The target is a Roadblock/LC7 family protein from Thermovibrio ammonificans.

Target sequence: MVTPKQVEEILTQVVKDNGLEGAVVADSEGLPIASYIVGDYDEDDIAAASAAILLISDSKLREAGKGSIKQASIEGQDGYMVVAPLGEEFVLTVIAPKNSKLGIVLAAVRSINRKLNL

Starting minibinder: SDEEEYFERAAAVLERLMERVREGLEEAIEDGDDRKREFRAGLLEMLSLMKEEVEEDLERVRRAQ

In silico complex, binder last:
């Protein structure tokens, strides 16, 4: 069983190794269980917004006959935010700075998923 | 049904999430943090509209059964 401290250690390593600005793991209802954040971001706001993004995106994908959501990759003018389910009970959010390579960000998301094995 | 269970779960998630966001909004008001207040208020309004849509979908599914 993975503990919140073990989750935080994994998030910390991946965020640092990939030049990210943060990662948050929350339960399915948007309650943060662990995070590592480099910038001035609020983990509760990230978790709540991410839960809303996944819920509406999943609903619309299912309505369109595209199945359950795998991830939401959101590109802004100055970076990325990637939100993805972790297993059946959790949500992962990753924040990346301007000029990040999306492939590296997505690989980081997959790495967290593998290491947590939720 | 599977569709009914989906919307029931979605409504429950939205209710719990709105409760937490509402608590965060009250906190931002007490702290005088205008940026967080504006964000949390907007998020709460969005969640409320999403919940209304989910509840309408749930009613539709239940009537069709």
């Amino acid at each position: 069983m993975v503990t919140p401290k073990q989750v935080e250690e994994i998030l910390t390593q991946v965020v640092k190794d990939n030049g990210l600005e943060g990662a948050v793991v929350a339960d399915s209802e948007g309650l943060p269980i662990a995070s590592y954040i480099v910038g001035d971001y609020d983990e509760d706001d990230i978790a709540a917004a991410s839960a809303a993004i996944l819920l509406i995106s999943d609903s619309k994908l299912r309505e369109a006959g595209k199945g359950s959501i795998k991830q939401a990759s959101i590109e802004g003018q100055d970076g990325y935010m990637v939100v993805a389910p972790l297993g059946e009970e959790f949500v992962l959010t990753v924040i990346a700075p301007k000029n990040s390579k999306l492939g590296i960000v997505l690989a980081a998301v997959r790495s967290i998923n593998r290491k947590l094995n939720l | 049904s599977d569709e009914e269970e989906y919307f029931e779960r979605a409504a429950a998630v939205l209710e719990r999430l709105m409760e937490r966001v509402r608590e965060g909004l009250e906190e931002a008001i007490e702290d005088g943090d205008d940026r967080k207040r504006e964000f949390r208020a907007g998020l709460l309004e969005m969640l409320s509209l999403m919940k209304e849509e989910v509840e309408e979908d749930l009613e539709r599914v239940r009537r069709a059964q």

All structures and binding effects described here are computed predictions, and none has been measured.

## Candidate 1: V13→T and F39→Y

In the starting binder, V13 on helix 1 rests against target E29 and L55, while F39 on helix 2 lies against target D45. The double mutant is predicted to bind more weakly, so the starting design remains the incumbent.

Y39 keeps the D45 contact, but T13 loses E29, and binder M50 loses L55. A polar threonine may be a poorer neighbour for that leucine, although neither mutation is tested alone.

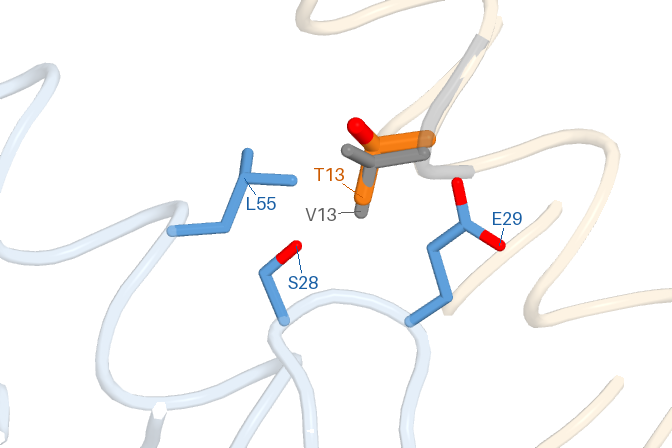
V13→T beside target S28, E29 and L55, with the old side chain gray, the new one orange and target residues blue. Here and below, any dashes link polar atoms that lie close in one sampled model; only those that persist from model to model count as bonds in the text.

## Candidate 2: L14→K

Binder L14, on helix 1, makes a hydrophobic contact with target L55. Lysine here is predicted to diminish binding sharply and is dropped.

The complex cannot be modelled reliably, so there are no new contacts to inspect. The likely problem is the cost of pulling a charged group out of water and setting it against a nonpolar surface.

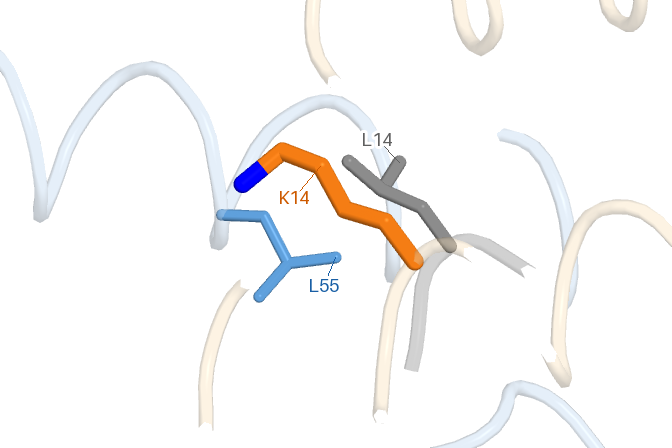
L14→K next to target L55.

## Candidate 3: L43→E

On helix 2, binder L43 touches target A48. The glutamate variant scores far below the incumbent.

No dependable docked arrangement emerges. An alanine methyl group offers a carboxylate nothing to pair with, and nearby target D45 probably repels it as well.

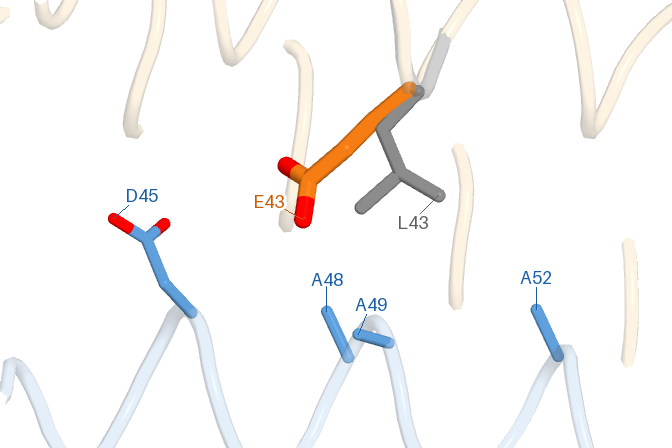
L43→E laid onto the earlier design's pose, with target D45, A48, A49 and A52.

## Candidate 4: L17→Q, F39→Y and R40→K

Binder L17, on helix 1, contacts target A48. Binder F39 and R40 both lean on target D45, and R40 forms salt bridges with it and with target D42. This combination is predicted to bind much more weakly and is discarded.

Its placement on the target is uncertain. Glutamine may be too polar for the alanine surface, or lysine may be a poor substitute for arginine, but the effects cannot be separated.

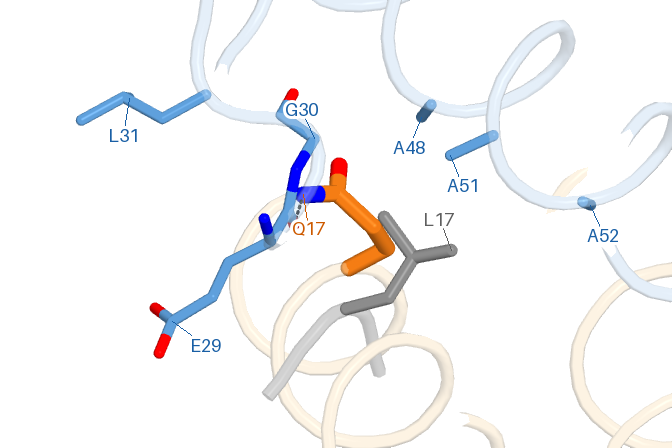
L17→Q among target E29, G30, L31, A48, A51 and A52.

## Candidate 5: Y6→I and R20→N

Both positions are on binder helix 1. Y6 hydrogen-bonds to target D58 and the S59 backbone and lies against target R62. R20 reaches a target loop, touching E29 and L31 and hydrogen-bonding to the E29 backbone. The pair scores far below the incumbent.

There is no trustworthy model of the complex. Isoleucine has no side-chain hydrogen bonds to offer and asparagine lacks arginine's reach, so two anchors may be lost at once.

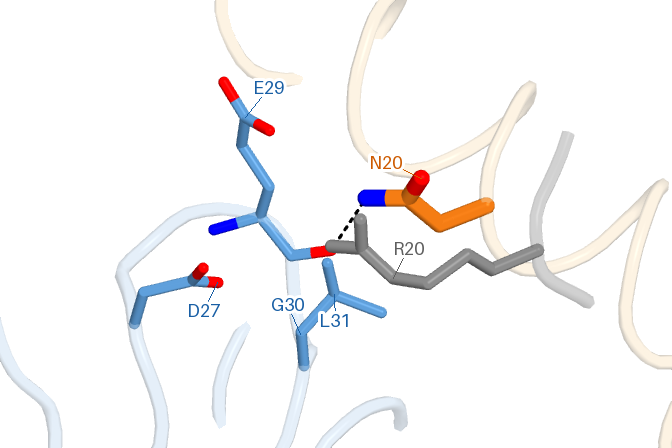
R20→N near target D27, E29, G30 and L31.

## Candidate 6: R16→Y and E53→M

Binder R16, on helix 1, forms a salt bridge with target E29, and binder E53, on helix 2, forms one with target K60. Replacing both is predicted to diminish binding greatly, and the incumbent stays.

The binding geometry is again unresolved. Both replacements are neutral, so a loss of charge complementarity is a plausible cause.

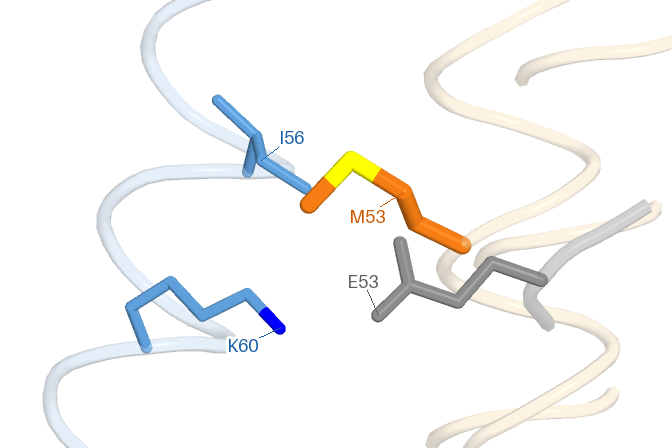
E53→M facing target I56 and K60.

## Candidate 7: Y6→W and L43→M

Binder Y6 engages target D58, S59 and R62, and binder L43 sits on target A48. The candidate scores below the incumbent and is not kept.

W6 still hydrogen-bonds to D58 and touches S59 and R62, but the bond to the S59 backbone disappears. M43 shifts to target A49, and binder A10 picks up target L55. The missing hydrogen bond may outweigh the added packing, though methionine could also contribute.

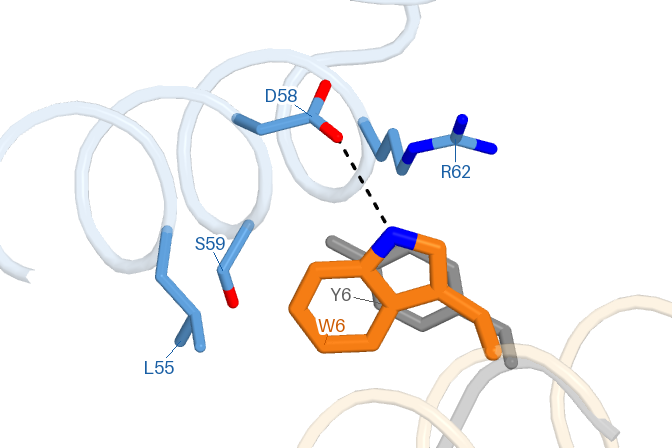
Y6→W with target L55, D58, S59 and R62.

## Candidate 8: L17→I and D57→S

Binder L17 rests on target A48, while D57, late in binder helix 2, has no steady partner. These mutations are predicted to boost binding substantially, and both carry forward in a new incumbent.

I17 touches target E29 and A51 as well as A48, and S57 hydrogen-bonds to target E63. Binder E3, Y6 and F7 gain contacts with target R62, S59 and E63 respectively, while binder K36, L43 and M50 each lose some packing.

Isoleucine may fit the alanine surface better, and removing a negative charge near E63 may let that end of the binder settle closer. Neither can be credited alone.

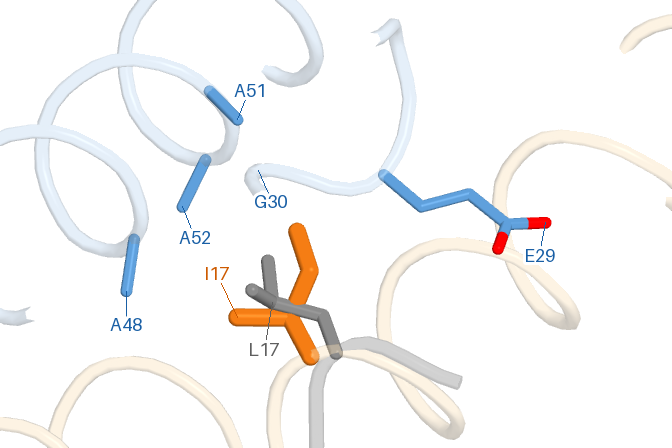
L17→I among target E29, G30, A48, A51 and A52.

## Candidate 9: L14→S and R40→K

In the new incumbent, L14 covers target A52 and L55, and R40 pairs with target D42 and D45. The candidate is predicted to bind far more weakly and is rejected.

S14 only grazes L55. K40 retains both salt bridges but no longer packs against D45. Together with L14→K, this suggests that position 14 needs hydrophobic bulk, although the lysine at 40 may add to the loss.

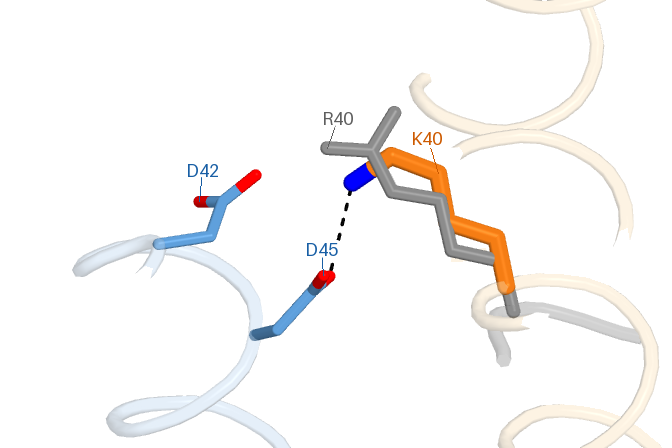
R40→K opposite target D42 and D45.

## Candidate 10: E3→W, F7→D and R16→Y

Along binder helix 1, E3 forms a salt bridge with target R62, F7 lies against target E63, and R16 pairs with target E29. The triple mutant scores far below the incumbent.

W3 hardly reaches R62, and Y16 touches E29 without a salt bridge. D7 hydrogen-bonds to target S59, while binder Y6 loses its bond to that residue's backbone. Binder Y6 and E53 gain packing, apparently too little to offset the lost interactions and a new negative charge near E63.

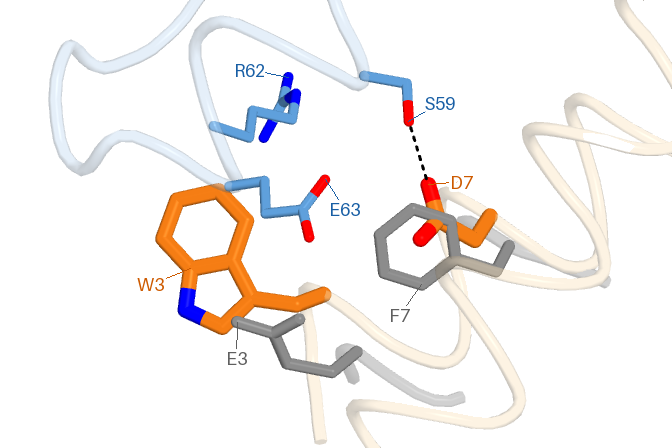
F7→D and E3→W beside target S59, R62 and E63.

## Candidate 11: Y6→K, F39→Y and V54→A

Binder Y6 holds target D58, S59 and R62, and binder F39 meets target D45. V54, on binder helix 2, just brushes target L55 and I56. The mutations are predicted to diminish binding, so the incumbent stands.

K6 loses the tyrosine's hydrogen bonds and puts a positive charge beside R62, which seems the likeliest cause. Binder A10, R16 and I17 also lose packing, whereas the contacts at positions 39 and 54 change little.

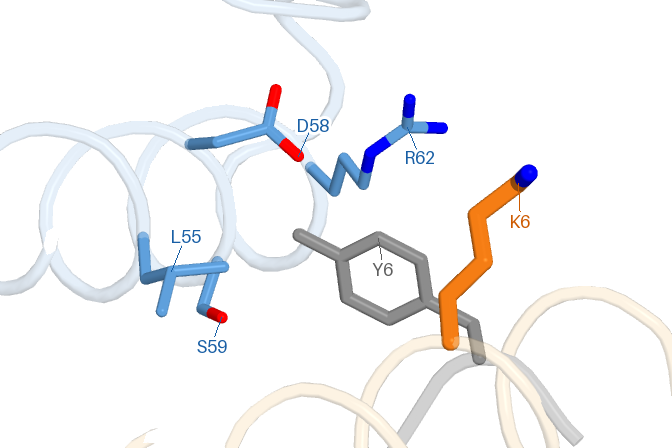
Y6→K with target L55, D58, S59 and R62.

## Candidate 12: G24→L

G24, on binder helix 1, makes no steady contact with the target. The leucine variant is predicted to bind more tightly and becomes the incumbent.

L24 lies against target D44. Binder K36 and E53 gain packing on target D42 and K60 respectively, while binder L14 loses target A52. This gain belongs to a single mutation, which probably works by extending the interface and perhaps by steadying the helix, since leucine favors helices much more than glycine does.

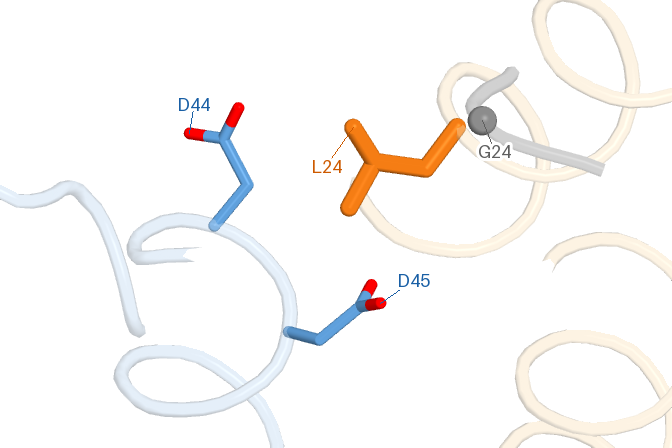
G24→L next to target D44 and D45.

## Candidate 13: R16→K and M46→A

Binder R16 both touches target E29 and forms a salt bridge with it. M46, on binder helix 2, has no consistent target contact. The pair scores above the incumbent, and both mutations are kept.

K16 stays against E29 without the salt bridge, and A46 gains no partner. The contacts do not explain the improvement, though they suggest that this salt bridge is dispensable.

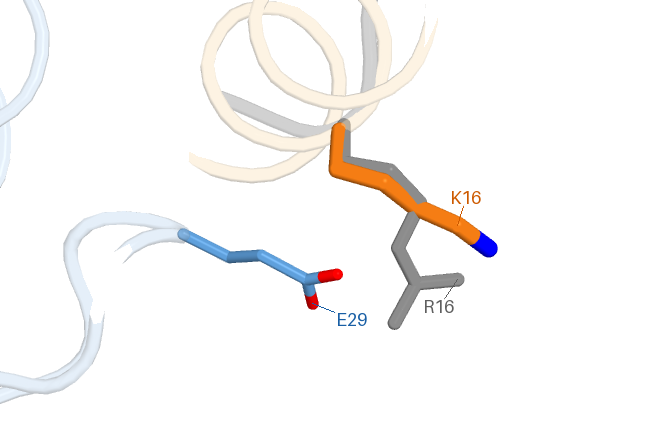
R16→K beside target E29.

## Candidate 14: E3→D, F39→Y and L47→V

Binder E3 pairs with target R62, binder F39 rests on target D45, and L47 on binder helix 2 only skims target A52. Together the mutations are predicted to boost binding, and all three enter the incumbent.

Each new residue keeps its predecessor's contact. Elsewhere, binder L14 regains A52 and binder E53 reaches target I56, while binder K36 loses packing on target D42. A small adjustment in fit may be responsible. F39→Y has now appeared in both losing and winning combinations, so its own effect is unknown.

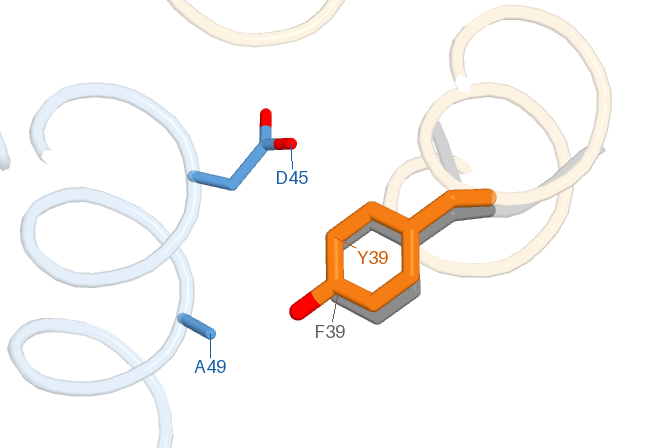
F39→Y near target D45 and A49.

## Candidate 15: D3→M

Binder D3 forms a salt bridge with target R62. With methionine here, the candidate scores about level with the incumbent, which stays.

M3 lies against R62, binder F7 gains target S59, and binder E53 loses packing on target K60. Nonpolar contact with the arginine may roughly compensate for the missing charge pair.

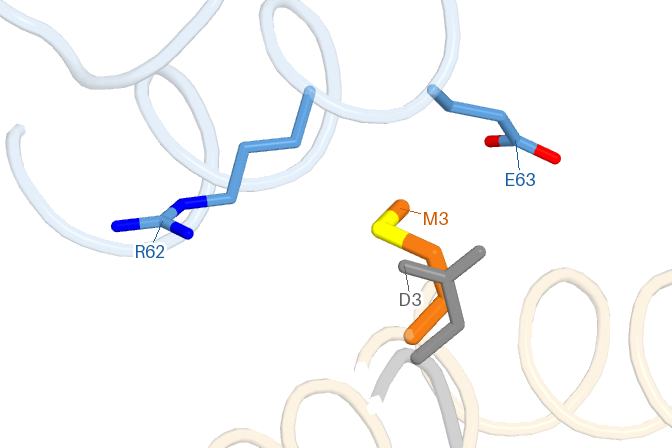
D3→M beside target R62 and E63.

## Candidate 16: D3→N

The same binder aspartate, paired with target R62, now becomes its neutral amide. Predicted binding is essentially unchanged, and D3 is retained.

N3 hydrogen-bonds to R62 instead. With two neutral replacements tolerated, the salt bridge seems to add little, perhaps because a pair near the end of a helix is exposed to water.

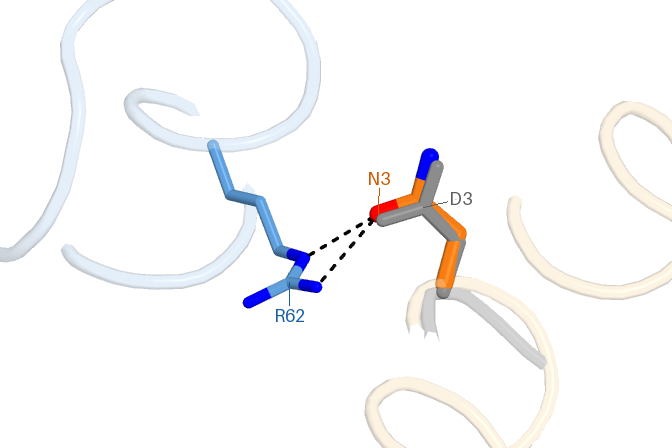
D3→N facing target R62.

## Candidate 17: Y6→W, R40→Q and E53→K

Binder Y6 hydrogen-bonds to target D58 and the S59 backbone, and binder R40 bridges target D42 and D45. Binder E53 touches target I56 and pairs with target K60, though it also sits near target E63. The candidate is predicted to bind much more weakly and is dropped.

W6 packs broadly across target L55, D58, S59 and R62 but makes neither hydrogen bond. Q40 keeps only a hydrogen bond to D45, and K53 scarcely reaches I56. The lost polar interactions probably outweigh the extra aromatic surface.

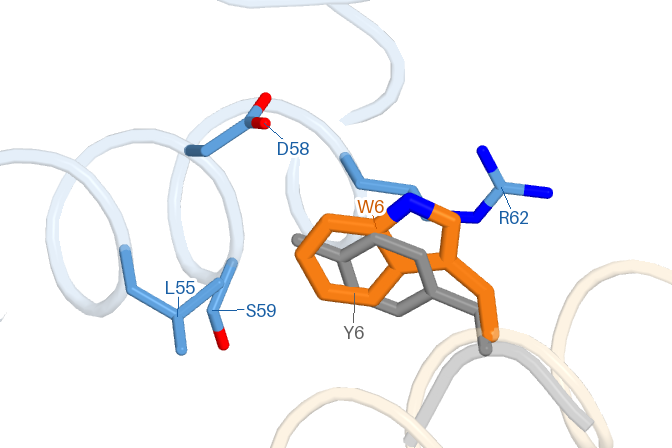
Y6→W against target L55, D58, S59 and R62.

## Candidate 18: L24→Y and R40→I

Binder L24 contacts target D44, close to where binder R40 pairs with target D42 and D45. This variant scores far below the incumbent and is not kept.

Y24 still touches D44, but I40 has no steady partner. Binder R20 gives up a salt bridge with D44 in favor of the target loop at E29 and G30. Losing these bridges to the acidic patch is the likely cause, and either mutation may contribute.

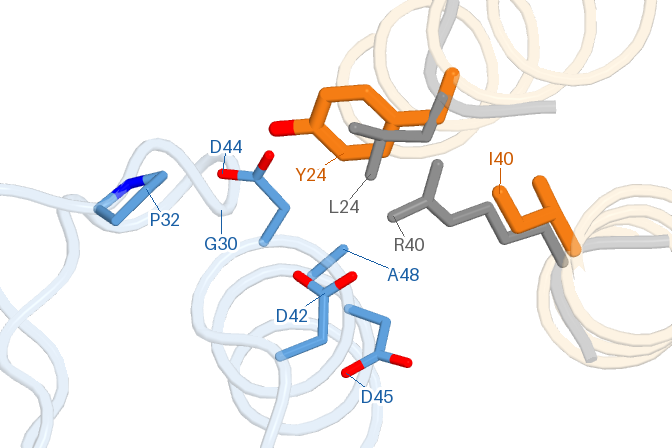
L24→Y and R40→I with target G30, P32, D42, D44, D45 and A48.

## The final design and what the target favors

The best design is candidate 14, which is predicted to bind far more tightly than the start. It carries E3→D, R16→K, L17→I, G24→L, F39→Y, M46→A, L47→V and D57→S.

Final sequence: SDDEEYFERAAAVLEKIMERVRELLEEAIEDGDDRKREYRAGLLEAVSLMKEEVEESLERVRRAQ

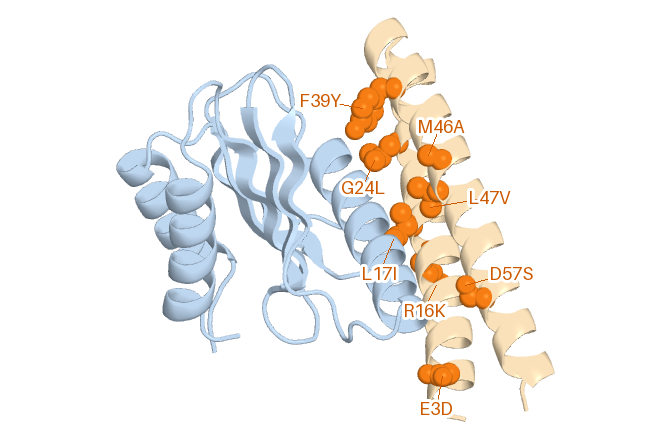
The final complex, with the target pale blue, the binder pale orange and side chains that differ from the start as orange spheres.

The predictions favor a hydrophobic centre over target A48, A49, A51, A52, L55 and I56. Binder A10, V13, L14, I17, L43 and M50 face this patch. The clearest things to avoid are lysine at 14 and glutamate at 43, each of which alone sharply diminishes predicted binding. Polar residues at 13 and 17 appear only in losing combinations.

At the acidic patch of target D42, D44 and D45, the models favor positive side chains at binder positions 20, 36 and 40, with leucine rather than glycine at 24 and an aromatic ring retained at 39. Every candidate that replaces R40 fares much worse, even with lysine, though all carry other mutations too.

At the other end, the predictions favor tyrosine at binder position 6, the only residue tried there that is seen to hydrogen-bond to both target D58 and the S59 backbone. Binder E53 complements target K60, while binder F7, S57 and R60 meet target E63, where acidic residues at 7 or 57 appear unwelcome.

Some peripheral salt bridges look optional: binder position 3 tolerates methionine or asparagine, and K16 serves without a bridge to target E29. Overall, the predictions favor keeping the nonpolar centre, Y6 and R40 intact while adding contact at the edges.